# Mutations in an antibody Fv against a bacterial DUF1214 domain-containing protein

The target is a DUF1214 domain-containing protein from bacteria.

Target sequence (residues unprefixed): MFENRPTETQYFYTDNDASGTQMSGGESYEITFAPGQEPPVDGFWSLTLYNDKHLFHANELKRYSLGTKNKDLKRNPDGSLTLYAGAKSPGSDKEANWLPAPDGTFSLYIRAYWGKEPILDGSWQPPSIKRRA

Starting Fv (heavy chain H: and light chain L:, each numbered sequentially): VH: EVQLQESGPSLVKPSQTLSLTCSVTGDLIKYKNWSWIRKFPGNKLEYMGYILSGGSKVYHPSLKSRISITRDTSKNQYYLQLNSVTTEDTATYYCASLDGDVWGAGTTVTVSS VL: DIVLTQSPATLSVTPGDSVSLSCRASQSVDDELHWYQQKSHESPRLLIKYASKLVSGIPSRFSGSGSGTDFTLSINSVETEDFGMYFCQQSIGLIPTFGGGTKLEIK

Predicted complex (target, then binder):
Amino acid sequence: MFENRPTETQYFYTDNDASGTQMSGGESYEITFAPGQEPPVDGFWSLTLYNDKHLFHANELKRYSLGTKNKDLKRNPDGSLTLYAGAKSPGSDKEANWLPAPDGTFSLYIRAYWGKEPILDGSWQPPSIKRRA
Amino acid sequence: EVQLQESGPSLVKPSQTLSLTCSVTGDLIKYKNWSWIRKFPGNKLEYMGYILSGGSKVYHPSLKSRISITRDTSKNQYYLQLNSVTTEDTATYYCASLDGDVWGAGTTVTVSS
Amino acid sequence: DIVLTQSPATLSVTPGDSVSLSCRASQSVDDELHWYQQKSHESPRLLIKYASKLVSGIPSRFSGSGSGTDFTLSINSVETEDFGMYFCQQSIGLIPTFGGGTKLEIK
Repeated sequence: MFENRPTETQYFYTDNDASGTQMSGGESYEITFAPGQEPPVDGFWSLTLYNDKHLFHANELKRYSLGTKNKDLKRNPDGSLTLYAGAKSPGSDKEANWLPAPDGTFSLYIRAYWGKEPILDGSWQPPSIKRRA
Repeated sequence: EVQLQESGPSLVKPSQTLSLTCSVTGDLIKYKNWSWIRKFPGNKLEYMGYILSGGSKVYHPSLKSRISITRDTSKNQYYLQLNSVTTEDTATYYCASLDGDVWGAGTTVTVSS
Repeated sequence: DIVLTQSPATLSVTPGDSVSLSCRASQSVDDELHWYQQKSHESPRLLIKYASKLVSGIPSRFSGSGSGTDFTLSINSVETEDFGMYFCQQSIGLIPTFGGGTKLEIK
């Protein structure tokens, strides 16, 4: 068997929301994966939040990432998945999908372990990060 | 078999820009993640930064104001630029895969007048 | 930065001895702790991934253990080719960091 594949783990990083503005925890953000468009992996994926010193943000939930291993994630009725980032809770009904952020600037980082072909060839890309009003 | 080879000057004067090339054979750089790491005299290793397959770059905070990592997928090369060097930047510079499986042989750069 | 403190700084042993090298992290790195060997005039060589996963092609006398903040690299029956520097590295932070290293040398 011939093996000529890219790496098993792929990474996607951003400091900015969809408008190109640097993200800050004083605002609220949504990361929505359309139906069937969660990172296509044979393994697992995670969305991790880092503060401006490139470290985890300590928070009361002790939650530093959300992804495949979080059994309590709630999907929208149409099958999409929305994750929330910000310093303020998006409400109790969305807390399972909330990744707490510091008041200051932060970054988001997707790790995709054992990516399927769309991750390997680049045809899958993470969604834009929408800032909420 | 994946091979990485650093190339560039061995001597750079203070305040100049250090420019290094990593040439990669045996794999396509566009699909993987690639880093620059340096080893100071005294055996201290520092992870300088990396470029992801999607083109995003992550830099060590202490270097962010003067480091640039770029790539040319058509030449299968990626690059390090470090501006405004001082004698404290004297080190052996390595290119490596982000996951650490493959390293170049390293190139020693001395910053001296 | 996440600081990794390796001890001892130098470990002098006779071939055939079994040894343990310590790496302690300033904060939890879960299992995202990796071990490298670097011999004189060579590039670093990955030995152990994710605290305990032996890399393909590395002799089974090497093993890793630990989680969180305390990690150990063990070498069962040191061989002459094992002498050199050993570094731990964490990958849980956005920028990886290395420990200061342990020199394994012949007694």

All structures and binding effects described here are computed, not measured.

1. H:N33W/H:S53Y is predicted to be neutral relative to the starting Fv, which remains the baseline. In CDR-H1, H:Asn33 only grazes the target, whereas tryptophan hydrogen-bonds to Gln10 and the Thr9 backbone and rests on Tyr11. In CDR-H2, H:Tyr53 trades the serine's hydrogen bond to Gln10 for packing against Gln10 and Gly122 and bonds to the backbone of Asp121 and Gly122. The contacts do not explain why this fuller interface brings no gain.

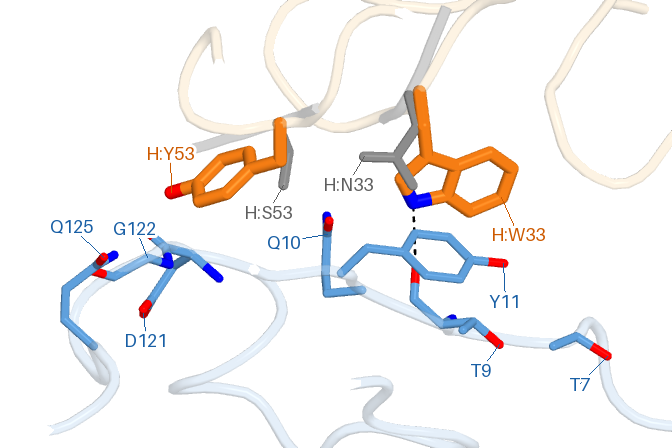
H:N33W/H:S53Y near Thr9, Gln10, Tyr11, Asp121 and Gly122, with old side chains in gray, new ones in orange and target residues in blue. Dashes in these pictures mark polar contacts in a single prediction; a bond that most other predictions lack is treated as absent in the text.

2. H:Y50H/L:L94D is expected to reduce affinity greatly. In the baseline, H:Tyr50 of CDR-H2 hydrogen-bonds to Tyr109, and L:Leu94 of CDR-L3 nestles among the target's Tyr13, Tyr50, His54 and Tyr109. The mutant cannot be placed reliably on the target. Burying a carboxylate among those rings is probably costly, and histidine may fall short of Tyr109, but the two effects cannot be separated.

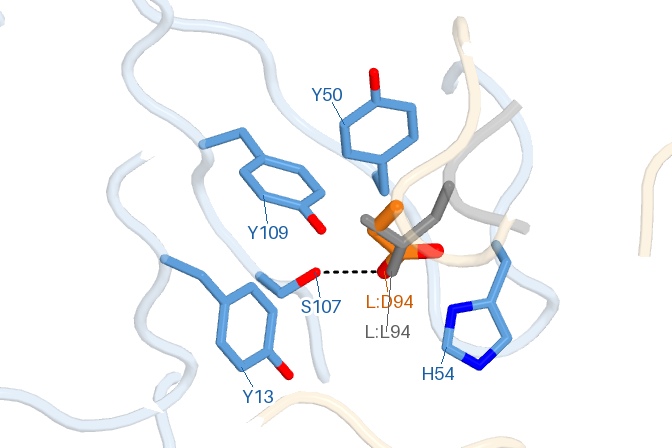
L:L94D among the target's Tyr13, Tyr50, His54 and Tyr109.

3. H:S53M is predicted to be beneficial and becomes the baseline. The serine's hydrogen bond to Gln10 gives way to methionine packing against Gln10 and Gly122. Covering this surface with a flexible, nonpolar side chain appears to be worth more than a hydroxyl bond for which water can compete.

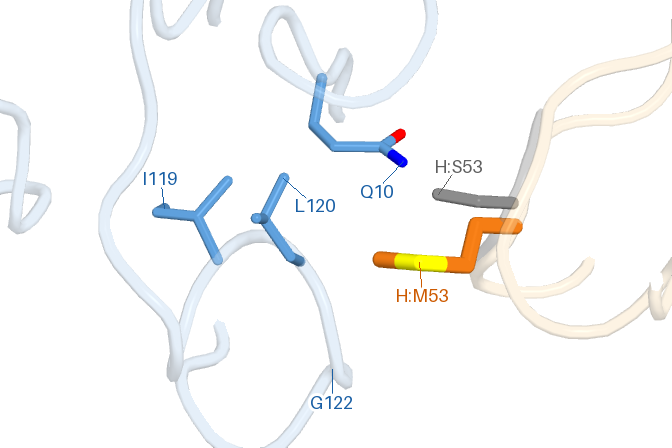
H:S53M beside Gln10, Ile119, Leu120 and Gly122.

4. For H:L52W, the predicted effect is strongly negative. H:Leu52 in CDR-H2 lies against Tyr11 and Phe12, and with tryptophan there no dependable model of the complex emerges. Both residues are hydrophobic, so the likely problem is shape: the broad, rigid indole may not fit where leucine does.

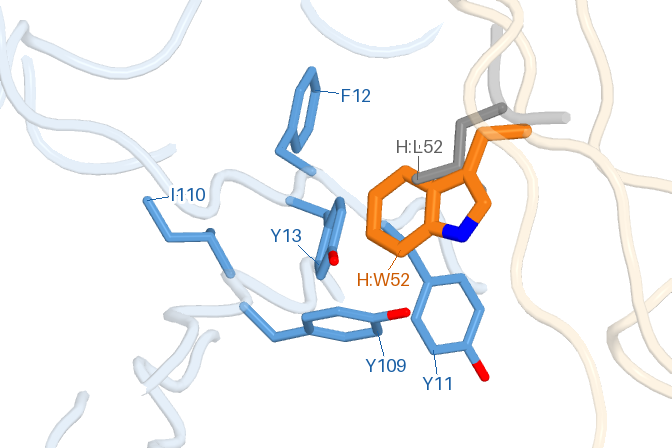
H:L52W with Tyr11, Phe12, Tyr13 and Tyr109.

5. H:N33L is predicted to be highly deleterious. In the current baseline, H:Asn33 hydrogen-bonds to Gln10; how the leucine variant would sit on the target is uncertain. Leucine is close to asparagine in size but has no polar group, which suggests that this position needs a side chain able to bond with Gln10. Even the tryptophan of design 1 can do that.

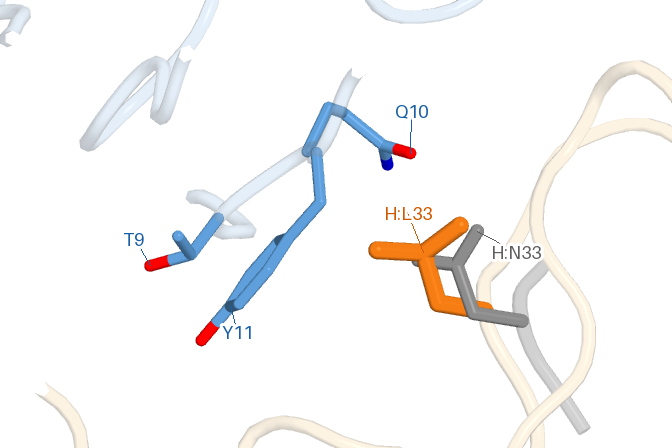
H:N33L next to Thr9, Gln10 and Tyr11.

6. H:N33L/H:Y50R/H:L52F is expected to reduce affinity sharply. It replaces the residues that bond to Gln10 and Tyr109 and the one that lies on Tyr11 and Phe12, and it yields no trustworthy bound structure. H:N33L alone is similarly damaging in design 5, so little can be learned about the arginine or phenylalanine.

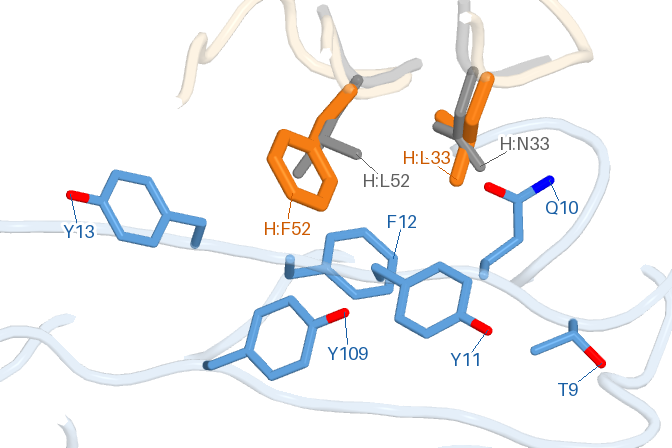
H:N33L/H:L52F with Gln10, Tyr11, Phe12 and Tyr109.

7. The predicted effect of L:L54H/L:S91E/L:I92W is negative. In CDR-L3, L:Glu91 keeps its backbone bond to Arg111 and adds a hydrogen bond to Tyr11. L:Trp92, like the isoleucine, leans on Phe56 and bonds through its backbone to the target's Tyr50 and Arg111. In CDR-L2, neither L:Leu54 nor the histidine makes lasting contact. With the old interactions intact, the loss has no evident source in the contacts.

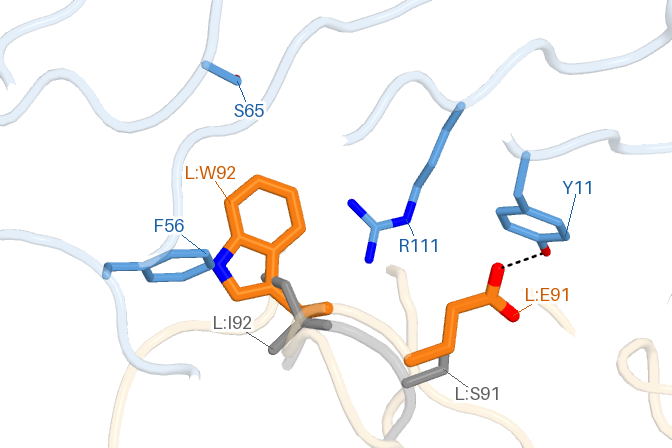
L:S91E/L:I92W near Tyr11, Phe56 and Arg111.

8. H:Y31G/H:M53S/H:L98R is predicted to be neutral, leaving design 3 as the baseline. H:Gly31 retains the backbone bond to Gln10 but loses the tyrosine's packing on Asp121, while H:Ser53 returns from packing to hydrogen bonding with Gln10. In CDR-H3, H:Arg98 covers Tyr11 as leucine does and adds a bond to Tyr109, though it brings a positive charge close to Arg111. Nearby H:Asp99 gains a bond to Tyr11. The new bonds may offset the lost packing and the repulsion.

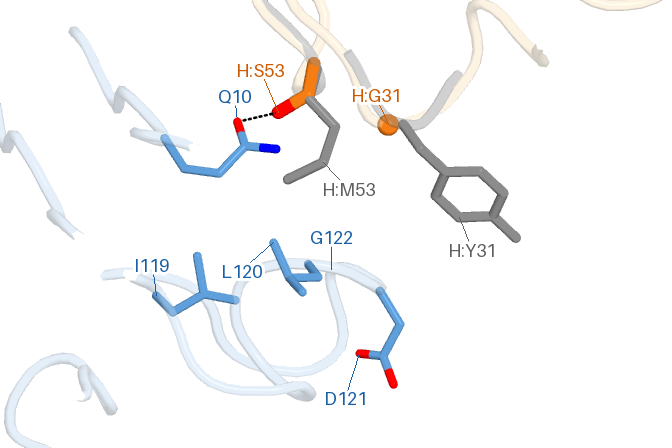
H:Y31G/H:M53S beside Gln10, Asp121 and Gly122.

9. A large reduction in affinity is expected from H:S56L/L:S91E. H:Ser56 in CDR-H2 both touches Tyr13 and hydrogen-bonds to its backbone; leucine keeps only the packing. L:Glu91 again adds a bond to Tyr11 while holding its backbone bond to Arg111. The loss exceeds that of design 7, hinting that a small polar residue suits H:56, but the glutamate appears in both designs and may share the blame.

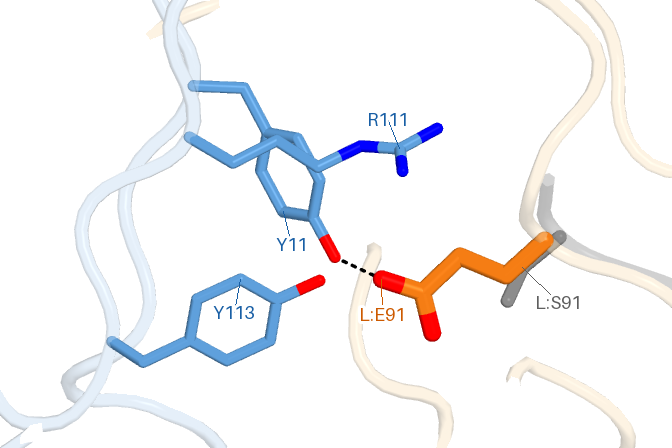
L:S91E with Tyr11, Arg111 and Tyr113.

10. H:Y59F/H:D99E is expected to leave affinity about the same and is not kept. H:Tyr59 and its replacement both merely brush His54. H:Asp99 in CDR-H3 has only glancing contact with Pro6, whereas the longer glutamate reaches Thr9 and Tyr11 with hydrogen bonds. These bonds may only repay the cost of stripping water from the carboxylate, or the two mutations may cancel.

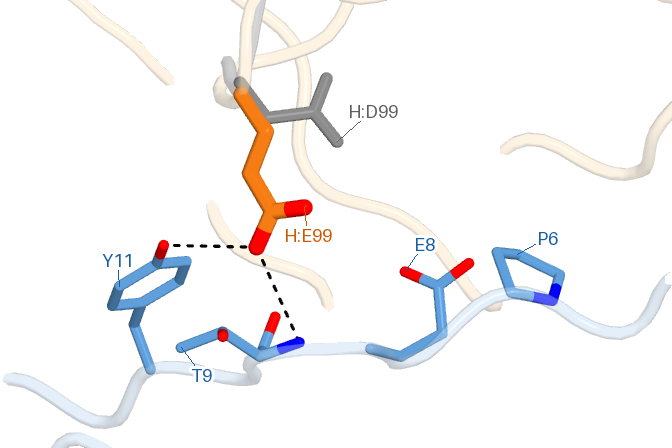
H:D99E near Pro6, Glu8, Thr9 and Tyr11.

11. With L:K49T/L:S91D/L:I92L, the predicted effect is neutral and the baseline stands. Framework position L:49 makes no steady contact before or after. L:Asp91 and L:Leu92 preserve the backbone bonds to Arg111, and the leucine also keeps the backbone bond to the target's Tyr50 and the packing on Phe56. H:Asp99 picks up a bond to Tyr11. This stretch of CDR-L3 works largely through its main chain, which may explain why modest side-chain changes are tolerated.

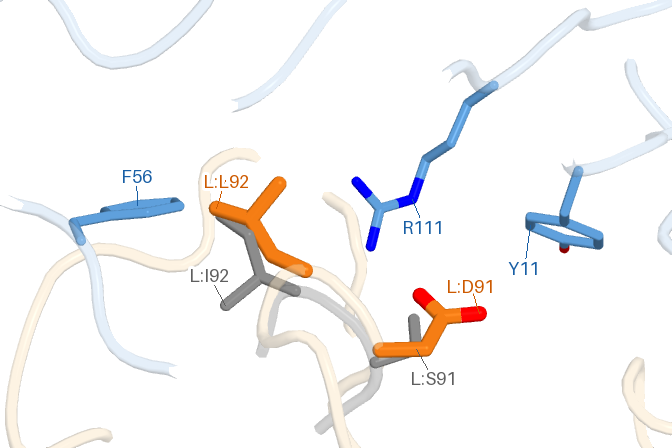
L:S91D/L:I92L beside Tyr11, Phe56 and Arg111.

12. H:L98F/L:K49L/L:G93S is predicted to be neutral and is set aside. H:Phe98 takes over the leucine's packing on Tyr11, and L:Leu49 just reaches Arg5. L:Ser93 skims the target's Tyr50 and Arg111 as glycine does, and now His54 and Leu55 too, while L:Ser91 loses its backbone bond to Arg111. None of the added contacts is substantial.

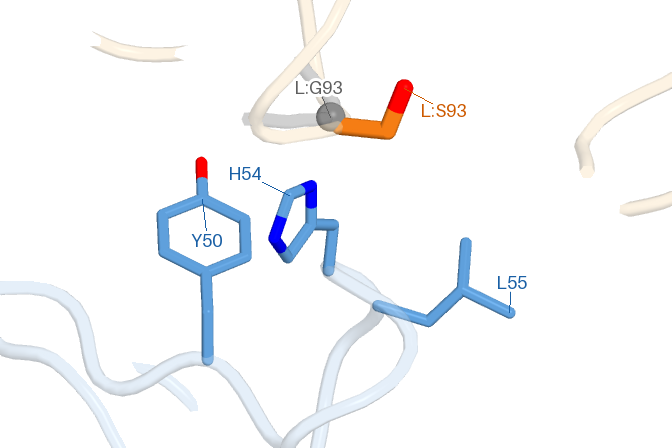
L:G93S near the target's Tyr50, His54 and Leu55.

13. H:N33Q/L:G93L is expected to enhance affinity, and both mutations join H:S53M in the baseline. H:Gln33 keeps the hydrogen bond to Gln10 and adds packing on Gln10 and Tyr11. Where glycine hardly meets the target, L:Leu93 settles against Leu55 and Phe56 and bonds through its backbone to Arg111. Elsewhere, H:Tyr50 gains packing on Tyr109, the H:Tyr59 backbone bonds to His54, and H:Asp99 bonds to Tyr11. Both mutations plausibly fill spare room without sacrificing polar contacts, though neither is tested alone.

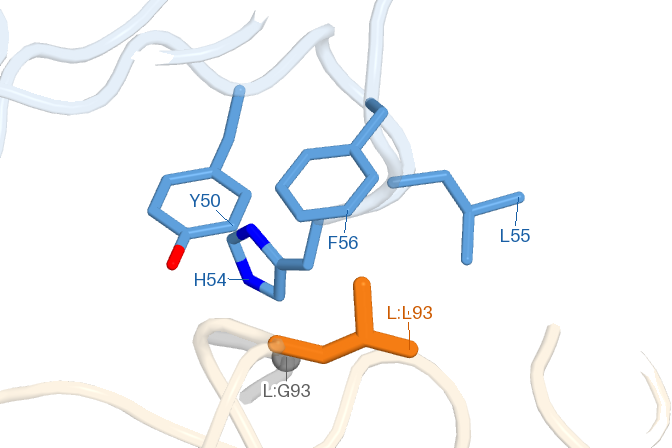
L:G93L with the target's Tyr50, His54, Leu55 and Phe56.

14. The predicted effect of H:D99E/H:D101Y/L:K53M is positive, making this the new baseline. H:Glu99 retains the aspartate's hydrogen bond and packing with Tyr11 and extends to Glu8. Also in CDR-H3, H:Tyr101 lies against Glu8, where H:Asp101 has no stable contact. L:53 in CDR-L2 stays out of steady contact. New bonds link H:Gln33 to the Tyr11 backbone and L:Tyr50 to Thr9. Removing a negative charge near Glu8 may help, particularly as design 10 carries H:D99E without a gain, but no single mutation can be credited.

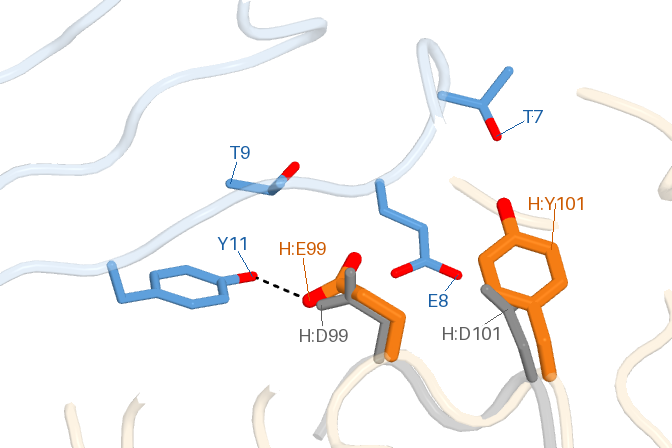
H:D99E/H:D101Y beside Thr7, Glu8, Thr9 and Tyr11.

15. H:L28V/H:Y50P is predicted to be deleterious. H:28 in CDR-H1 makes no consistent contact with either side chain. Proline at H:50 removes the hydrogen bond to Tyr109, and packing is also lost between H:Leu52 and Phe12 and from H:Gln33 and H:Glu99 to Tyr11. The proline is the likelier cause, since removing a large ring and constraining the backbone could shift neighboring residues.

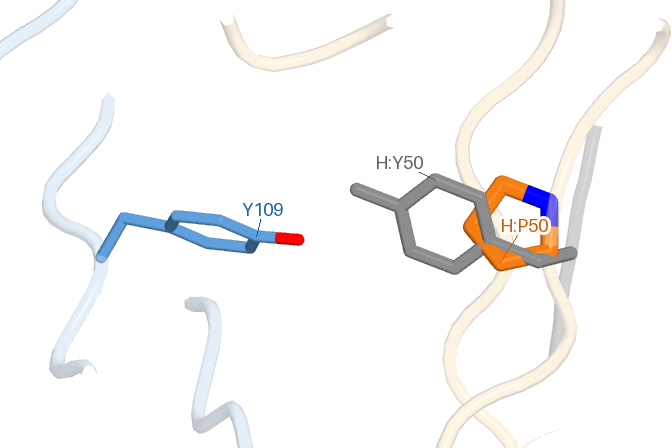
H:Y50P and Tyr109.

16. H:L52I/L:L93Y is expected to reduce affinity severely. H:Ile52 keeps Tyr11 but loses Phe12, which H:Met53 now touches. L:Tyr93 rests on Leu55 and Phe56 as leucine does. The bonds from H:Gln33 to the Tyr11 backbone and from the L:Ile92 backbone to Arg111 disappear. Isoleucine's branching near the main chain, tyrosine's bulk, or both may disturb the fit.

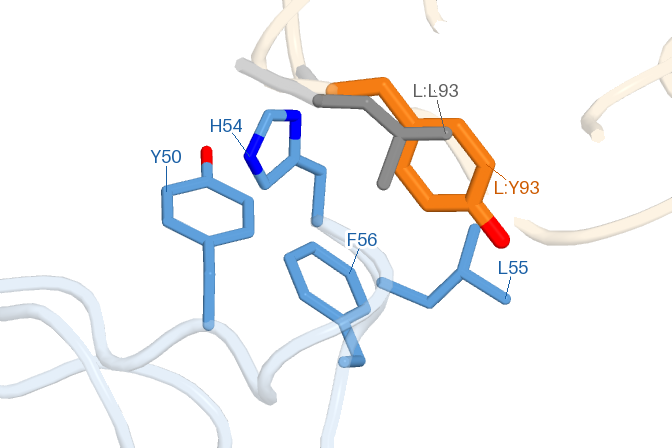
L:L93Y near the target's Tyr50, His54, Leu55 and Phe56.

Design 14 is the best overall. It carries H:N33Q/H:S53M/H:D99E/H:D101Y/L:K53M/L:G93L, its interface is modelled with confidence, and its predicted effect relative to the starting Fv is strongly positive.

Final sequence: VH: EVQLQESGPSLVKPSQTLSLTCSVTGDLIKYKQWSWIRKFPGNKLEYMGYILMGGSKVYHPSLKSRISITRDTSKNQYYLQLNSVTTEDTATYYCASLEGYVWGAGTTVTVSS VL: DIVLTQSPATLSVTPGDSVSLSCRASQSVDDELHWYQQKSHESPRLLIKYASMLVSGIPSRFSGSGSGTDFTLSINSVETEDFGMYFCQQSILLIPTFGGGTKLEIK

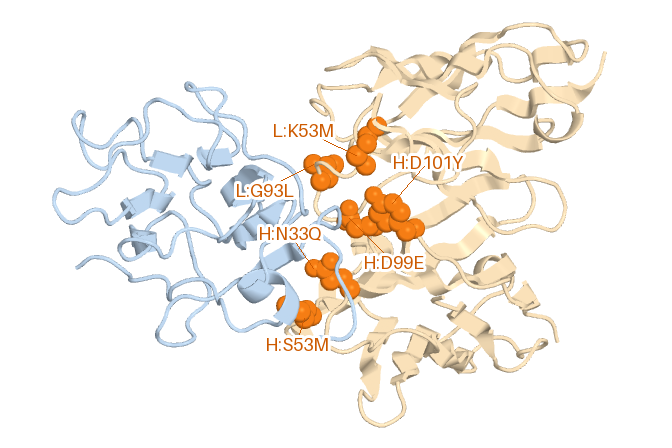
The whole final complex, with the target in pale blue, the binder in pale orange and side chains that differ from the start as orange spheres.

The predictions favor a binder whose heavy chain follows the target from Glu8 to Tyr13. H:33 does best with a side chain that both bonds to Gln10 and packs, as glutamine does. Leucine suits H:52 over Tyr11 and Phe12, and methionine at H:53, against Gln10, is the only gain traced to a single mutation. H:Tyr31 meets Gln10 and Asp121, H:Ser56 and H:Val58 cover Tyr13, and H:Tyr50 bonds to Tyr109. In CDR-H3, the favored combination has a side chain that packs on Tyr11 at H:98, glutamate at H:99 and tyrosine at H:101 beside Glu8.

On the light chain, the predictions favor preserving the backbone bonds from L:91 and L:92 to Arg111, with leucine at L:93 against Leu55 and Phe56 and at L:94 among the target's aromatic rings. L:Glu32 and L:Tyr50 complete the interface at Tyr113 and Thr9.

The clearest changes to avoid are leucine at H:33 and tryptophan at H:52. Combined mutations also argue, less directly, against replacing H:Tyr50, and against isoleucine at H:52, leucine at H:56, glutamate at L:91, tyrosine at L:93 and aspartate at L:94. Extra hydrogen bonds often bring no predicted benefit here, whereas every predicted gain includes new packing around an intact core.